# Mutations in a minibinder against a Paraburkholderia HxlR-type protein

A phenylalanine projects from a helix of the HTH hxlR-type domain-containing protein of Paraburkholderia, within a site that also holds several lysines and arginines and a loop with consecutive prolines. A helical minibinder of 78 residues was modelled against this surface and then mutated, each variant being made from the best design so far and compared with it. All structures were predicted by computer, and all outcomes were calculated from their interfaces rather than measured.

Target sequence: MLEQVISPDVDACRVLLDQLADKWTFTVFLALRDQPLRFNELKRRVRGITQKALTQSLRRLERNGMVSRRIVETAPPGVEYSVSEIGKSMSEPLSVLAEWAARQLPFILAAQAQFDSRPESVAHADTAHLSECDTLTARGHL

Starting binder sequence: GSKVEALLNARREAIERLKNDPNLTVEEAFELGMKVVRAQVDLADVDYDVSPETDAELVRLMDEKDRLEEEYYKRAAQ

Modelled complex:
């Protein structure tokens, strides 16, 4: 907790991310970015999502004012979802984040691989060595 | 619970009706579609958990509904 440097902007960002930072909610929002979609079309576009997970993601987005739901009484009738005005204002920040993430993904994956190969090898092979000269016992997870 | 099962069954029944009666009138098809929509909306307001098998069945039923409605809409537009 960095209380000395926490501003209202950082705290608001944390609250927002707690609501949106999960596997399906971000993907569902991005699928709606360009056009309103009916539930079944959303389900087809978000490959692998269950109906329960899609329903929960849409409920979360709607609860946060990012997405609106409308019953469409055409032939055939359906439920249509669209990005709200608040949601539209978030499209640009999210696009910037998505572009950054895409550029960093190879580095992120490489870092994960290095981390995952290191702790077990170090724990089994180097624990005896580190116990003799260890000045970094608070070093992260192995 | 029994409320969730009733909603799932109502949706299943409406889809079966769409499947078994390809000569539905426009009004009848609309009423069945609205039954599916209302069940879908009601399920969205309930925090529920279903088995993986039931979820897979629901996915298949919704895909079948989309196919049946697409075919119906295409014919009605001719």
């Amino acid at each position: 907790m960095l209380e000395q440097v926490i501003s209202p902007d950082v705290d608001a960002c944390r609250v927002l991310l707690d609501q949106l930072a999960d596997k399906w909610t971000f993907t569902v929002f991005l699928a709606l970015r360009d056009q309103p979609l009916r539930f079944n079309e959303l389900k087809r576009r978000v490959r692998g999502i269950t109906q329960k997970a899609l329903t929960q993601s849409l409920r979360r987005l709607e609860r946060n004012g990012m997405v609106s739901r409308r019953i469409v009484e055409t032939a055939p009738p359906g439920v249509e979802y669209s990005v709200s005005e608040i949601g539209k204002s978030m499209s640009e920040p999210l696009s910037v984040l998505a572009e950054w993430a895409a550029r960093q993904l190879p580095f992120i994956l490489a870092a994960q691989a290095q981390f995952d190969s290191r702790p077990e090898s170090v724990a089994h092979a180097d624990t005896a060595h580190l116990s003799e000269c260890d000045t970094l016992t608070a070093r992260g997870h192995l | 619970g029994s409320k969730v099962e009733a909603l799932l069954n109502a949706r299943r029944e409406a889809i079966e009706r769409l499947k078994n009666d390809p000569n539905l009138t426009v009004e009848e098809a609309f009423e069945l579609g609205m039954k599916v929509v209302r069940a879908q909306v009601d399920l969205a307001d309930v925090d529920y958990d279903v088995s993986p098998e039931t979820d897979a069945e629901l996915v298949r039923l919704m895909d079948e509904k989309d196919r049946l409605e697409e075919e119906y809409y295409k014919r009605a537009a001719q």

In the starting model, F30, M34, V37 and V41 of the binder's helix 2 lay against the target strand and loop spanning I71 to G78. Further along, binder Q40 met target F39, and binder D45 formed a salt bridge with target R69. Y48 and D49, in the binder's next loop, engaged target K52. Helix 3 then ran back past target T50, K43, N40 and R44 to reach A75 and P76.

1. F30→Y + V59→S was predicted to boost binding. On helix 2, the tyrosine kept the phenylalanine's contacts with target E73 and P77, but not with T74. On helix 3, serine replaced valine's nonpolar contact with a hydrogen bond to target K43, whose charged tip suits a hydroxyl. Binder M34 and D55 drew away from target E73 and T50, respectively. The gain could not be assigned to either mutation alone, and both were carried forward.

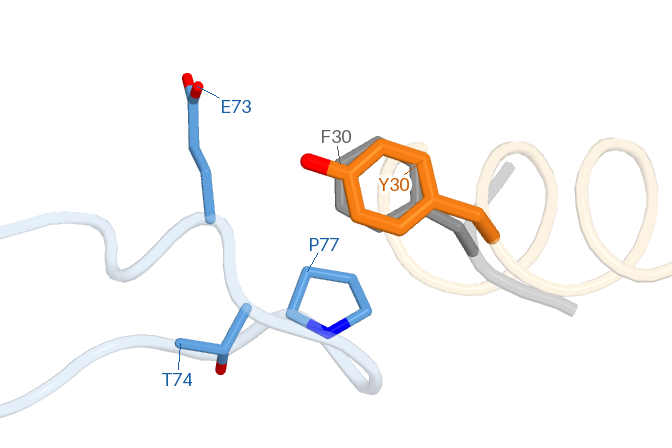
F30→Y is shown beside target E73, T74 and P77, with the old side chain gray, the new one orange and the target residues blue. Dashes in these pictures mark polar contacts in a single prediction; the text goes by what most predictions agree on, which may be fewer bonds.

2. R38→Q + Y48→L ranked far worse and was discarded. Binder R38, on helix 2, had made no consistent contact, whereas Y48 in the loop had rested against target K52 and formed a backbone hydrogen bond to it. The variant could not be placed reliably on the target. Loss of the aromatic ring was a plausible cause, although the mutation at position 38 may have contributed.

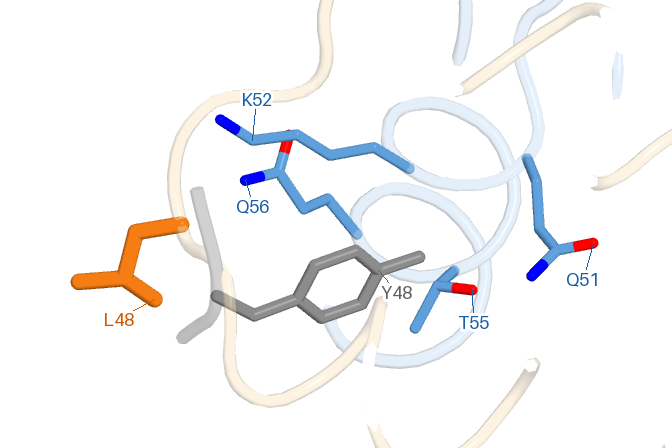
Y48→L is overlaid on the earlier design's pose, near target Q51, K52, T55 and Q56.

3. With Y30→L, predicted binding was greatly reduced, so the tyrosine stayed. Its ring had lain against target E73 and P77, and the leucine variant yielded no trustworthy complex. Aromatic rings often stack well on proline. Since both phenylalanine and tyrosine had been accommodated here, the position appeared to need a flat ring more than hydrophobicity alone.

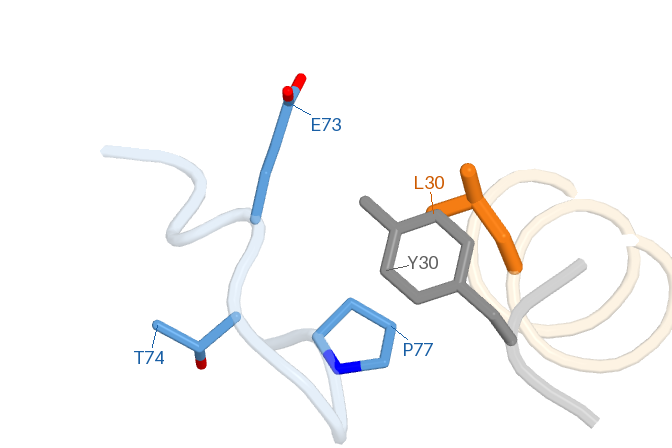
Y30→L is superimposed on the earlier design's pose, with target E73, T74 and P77.

4. V46→T + E69→G improved predicted binding and became the best design so far. In the binder's loop, V46 had only grazed target R59, while T46 formed a backbone hydrogen bond to it. Because that bond involved the main chain, threonine may have acted by adjusting the loop's shape. On helix 3, glycine gave up most of the glutamate's contact with target P76. The new bond offered the readier explanation, but the two mutations were never separated.

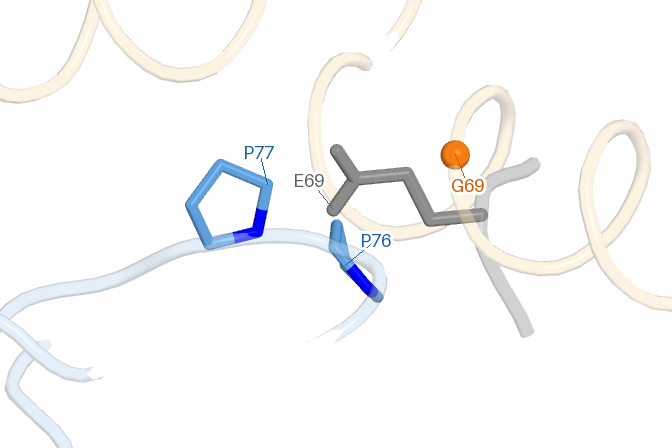
E69→G is shown next to target P76 and P77.

5. T54→I left predicted binding essentially unchanged and was not kept. Neither side chain at this helix 3 position engaged the target consistently, so the added hydrophobic surface presumably had nothing at the interface to act on.

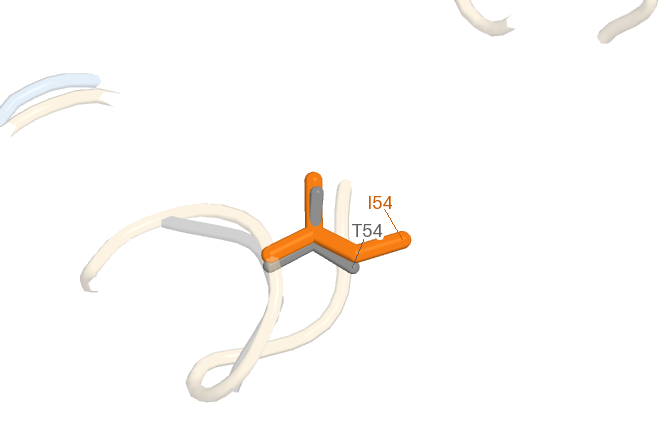
T54→I is shown with no target residue close enough to be drawn.

6. Q40→K was predicted to diminish binding sharply and was rejected. The glutamine on helix 2 had been in light contact with target F39 and V79, and with lysine the binder's placement became uncertain. Both target side chains are nonpolar, which suggested that a positive charge was poorly accommodated beside them.

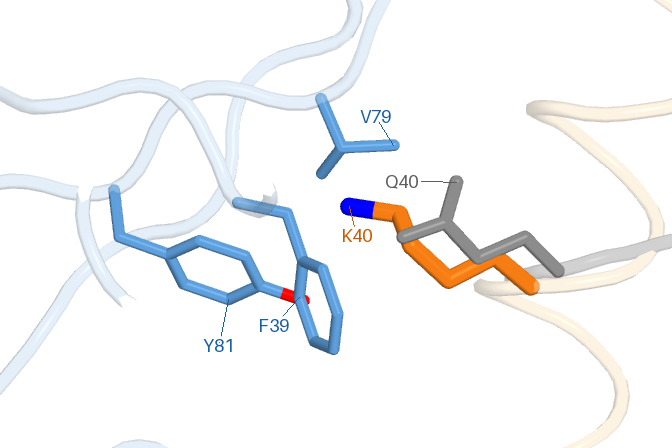
Q40→K is laid onto the earlier design's pose, beside target F39, V79 and Y81.

7. D45→K ranked far below the best design so far, and the aspartate was retained. From helix 2 it had formed a salt bridge with target R69, whereas the lysine variant had no dependable bound arrangement. Reversing the charge probably turned an attraction to that arginine into a repulsion.

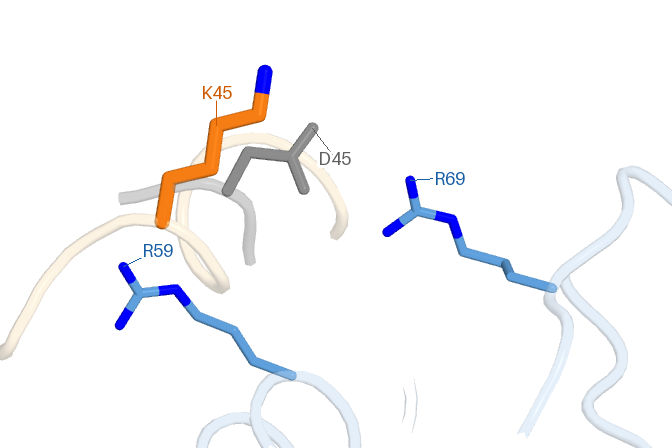
D45→K is shown with target R59 and R69.

8. For D47→Y + E70→W, predicted binding fell steeply, and neither mutation was kept. At loop position 47, tyrosine skimmed target Q56 and R59 just as aspartate had, while tryptophan on helix 3 turned a marginal contact with target P76 into a close one. Binder Y30 gained a hydrogen bond to the backbone of target E73, and the backbone bond to target R59 passed from binder T46 to D45. These shifts did not explain so large a decline. Removing two negative charges from a binder facing a largely basic site was one possible cause.

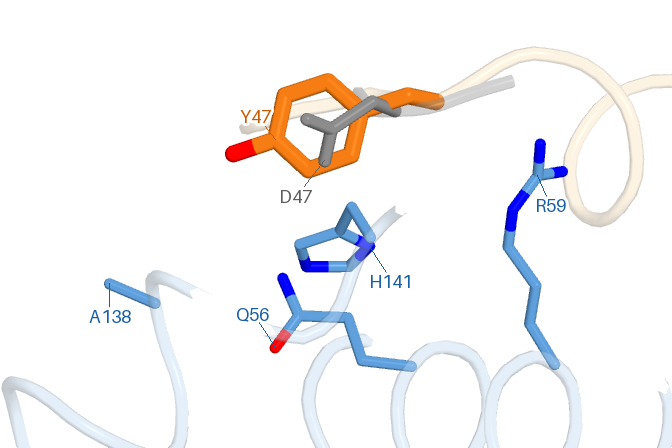
D47→Y is shown among target Q56, R59, A138 and H141.

9. D49→E greatly reduced predicted binding and was set aside. The aspartate in the binder's loop had been paired with target K52 in a salt bridge, and the variant could not be positioned with confidence. Glutamate carries the same charge on a chain one methylene longer, so reach or loop geometry seemed to matter here.

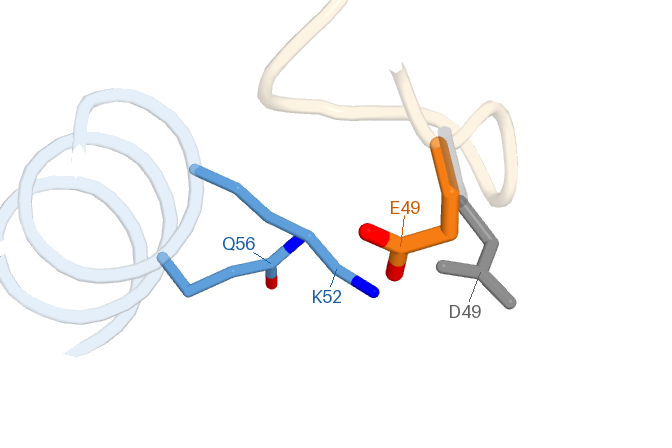
D49→E is overlaid on the earlier design's pose, near target K52 and Q56.

10. D49→E + L58→N ranked worse than the best design so far and was dropped. This time the glutamate preserved the salt bridge with target K52, but binder T46 lost its backbone bond to target R59, consistent with a disturbed loop. Position 58, on helix 3, only brushed target Q51 with either side chain. The contacts did not reveal why the pair fared less badly than D49→E alone.

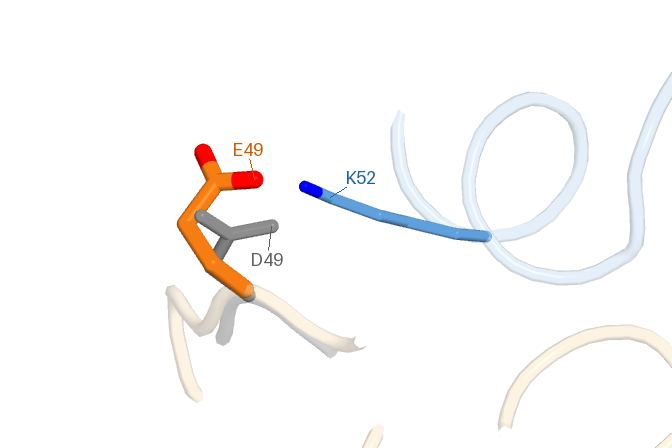
D49→E is shown beside target K52.

11. A44→N + L58→N was predicted to diminish binding severely and was not adopted. The small alanine on helix 2 had made only slight contact with target T55, R59 and R69. Asparagine in its place pressed against target F39 and T55 and formed hydrogen bonds to T55 and Y81, while binder N58 again stayed at the fringe of target Q51. Binder T46, however, lost its bond to target R59. Crowding or the cost of burying an amide may have outweighed the new contacts, though the mutation at position 58 could not be excluded as a cause.

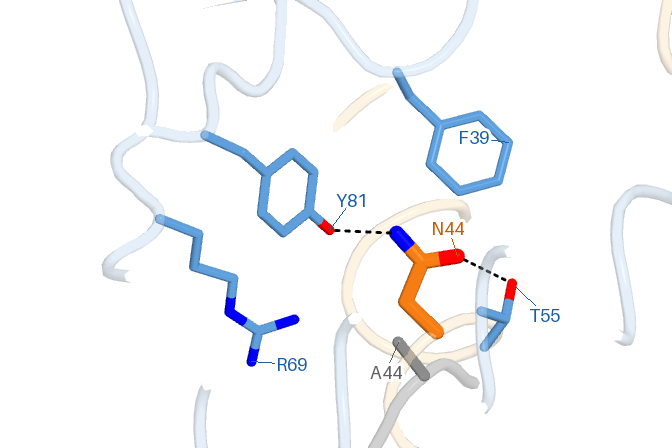
A44→N is shown among target F39, T55, R69 and Y81.

12. With R38→T + A44→W, predicted binding was reduced, and both original helix 2 residues stayed. Binder R38 by now lay against target I71, a contact that threonine lost. Tryptophan reached target F39, T55, V79 and Y81, with a hydrogen bond to T55 and a backbone bond to R59, and binder M62 gained contact with target F39 and N40. A more extensive interface thus ranked lower. Either the missing arginine or strain from the large ring could have been responsible.

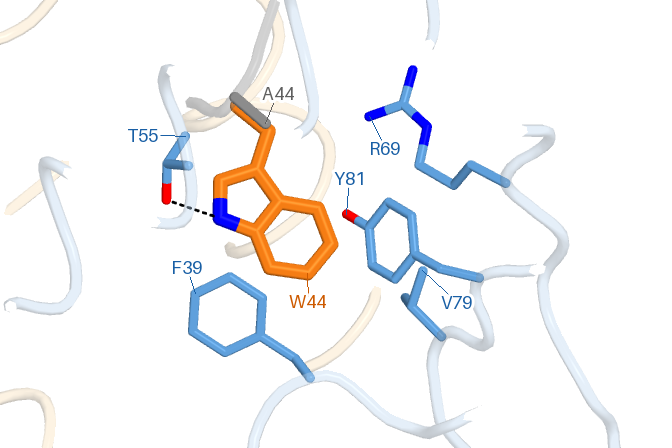
A44→W is shown with target F39, T55, R69, V79 and Y81.

13. G69→P ranked far worse, so glycine remained. Proline sat closely against target P76, which glycine had scarcely reached, and the contacts alone therefore gave no reason for the loss. Proline lacks the backbone amide hydrogen that a helix uses for bonding, and it may have distorted helix 3.

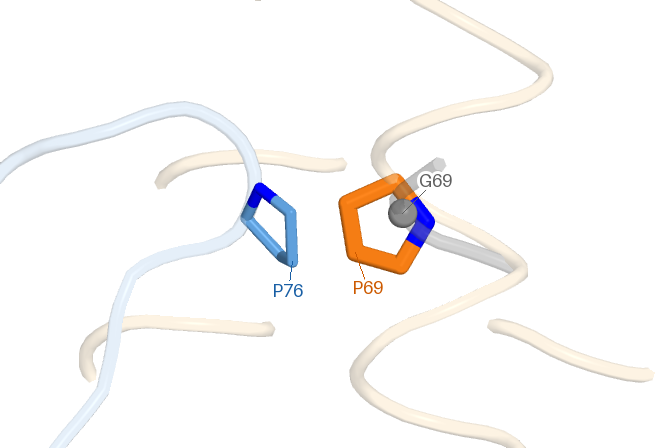
G69→P is shown next to target P76.

14. D63→F was predicted to boost binding and was carried forward. The aspartate on helix 3 had only just reached target N40 and R44, whereas phenylalanine settled against N40, K43 and R44. Lysine and arginine have long hydrocarbon stems beneath their charged ends, and covering these with a ring apparently did more than a loosely placed carboxylate had. The gain came despite the loss of a hydrogen bond from binder K65 to the backbone of target P77.

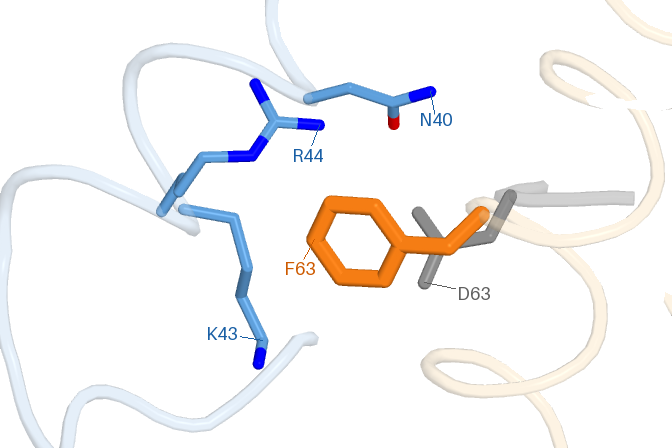
D63→F is shown beside target N40, K43 and R44.

15. Q40→V lowered predicted binding by a wide margin and was discarded. Glutamine's light contact with target F39 and V79 disappeared, leaving valine without a stable partner. Although nonpolar, valine was probably too short to span the gap from helix 2, and its branching near the backbone is also unfavorable in helices.

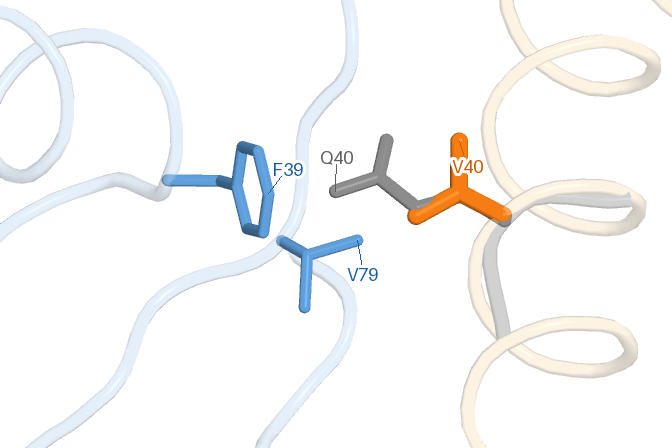
Q40→V is shown with target F39 and V79.

16. Q40→F ranked better and became the best design so far. Phenylalanine fitted against target F39 and V79, where glutamine had made only glancing contact. Set beside the lysine and valine results, this suggested a preference for a side chain both nonpolar and large. Elsewhere, binder S59 gained a backbone hydrogen bond to target Q51 and binder K65 recovered its bond to target P77, while binder Y48 and D55 lost contact with target T55 and T50, respectively.

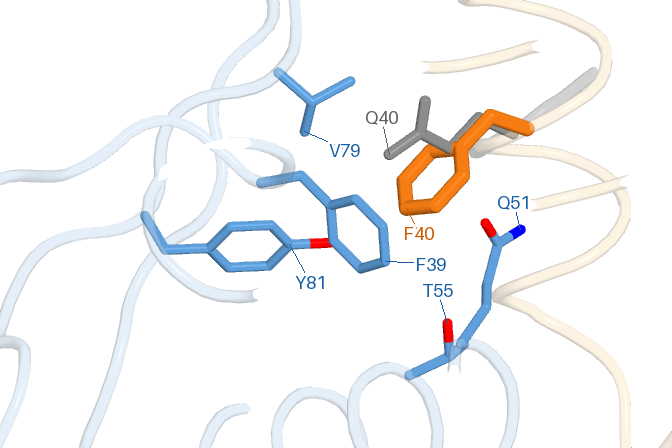
Q40→F is shown among target F39, Q51, T55, V79 and Y81.

17. D45→F reduced predicted binding and was not kept. The ring lay against target R69 in place of the salt bridge, and binder Y48 gained a backbone hydrogen bond to target K52. That contact with the arginine may explain why phenylalanine was less damaging than lysine had been, but this helix 2 position appeared to favor a negative charge.

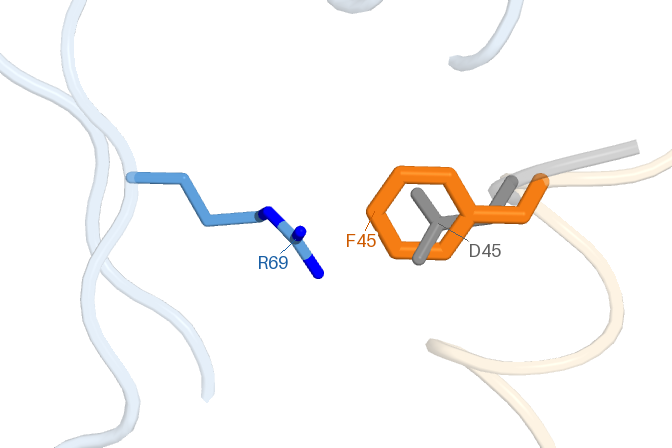
D45→F is shown next to target R69.

The best design overall was variant 16, which carried F30→Y + Q40→F + V46→T + V59→S + D63→F + E69→G. It ranked far better than the starting design, and its interface was predicted with confidence.

Final binder sequence: GSKVEALLNARREAIERLKNDPNLTVEEAYELGMKVVRAFVDLADTDYDVSPETDAELSRLMFEKDRLGEEYYKRAAQ

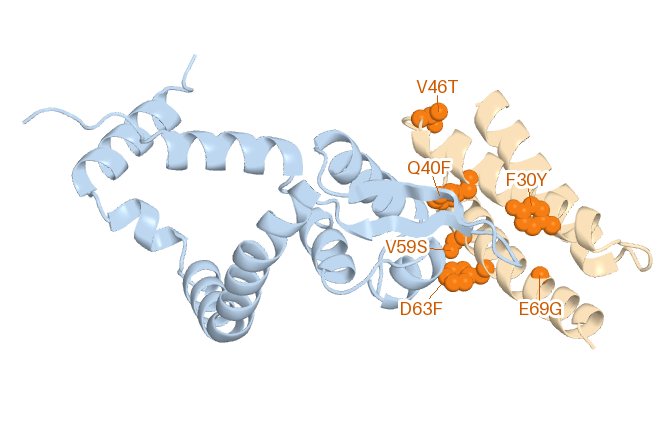
The whole final complex is shown with the target pale blue, the binder pale orange and the side chains that differ from the start as orange spheres.

Taken together, the predictions favored aromatic side chains at binder position 30 against target E73 and P77, at position 40 against target F39 and V79, and at position 63 across target N40, K43 and R44. They favored aspartate at binder positions 45 and 49, opposite target R69 and K52. Binder T46 and S59, bonded to target R59 and K43, and binder Y48, beside target K52, were supported only by paired mutations, as was G69. Other parts of the modelled interface were never varied, including nonpolar binder M34, V37 and V41 around target I71, binder D55 and D66 bonded near target Q51 and N40, and binder Y73 on target A75 and P76.

The predictions disfavored lysine at binder positions 40 and 45, leucine at 30, valine at 40, phenylalanine at 45, a longer acid at 49 and proline at 69. Paired mutations that enlarged binder A44, or replaced D47 and E70 with aromatic residues, also ranked lower despite adding contacts. The favored binder therefore placed rings on accessible nonpolar surface while keeping its aspartate salt bridges and, by inference, the shape of its loop and helices.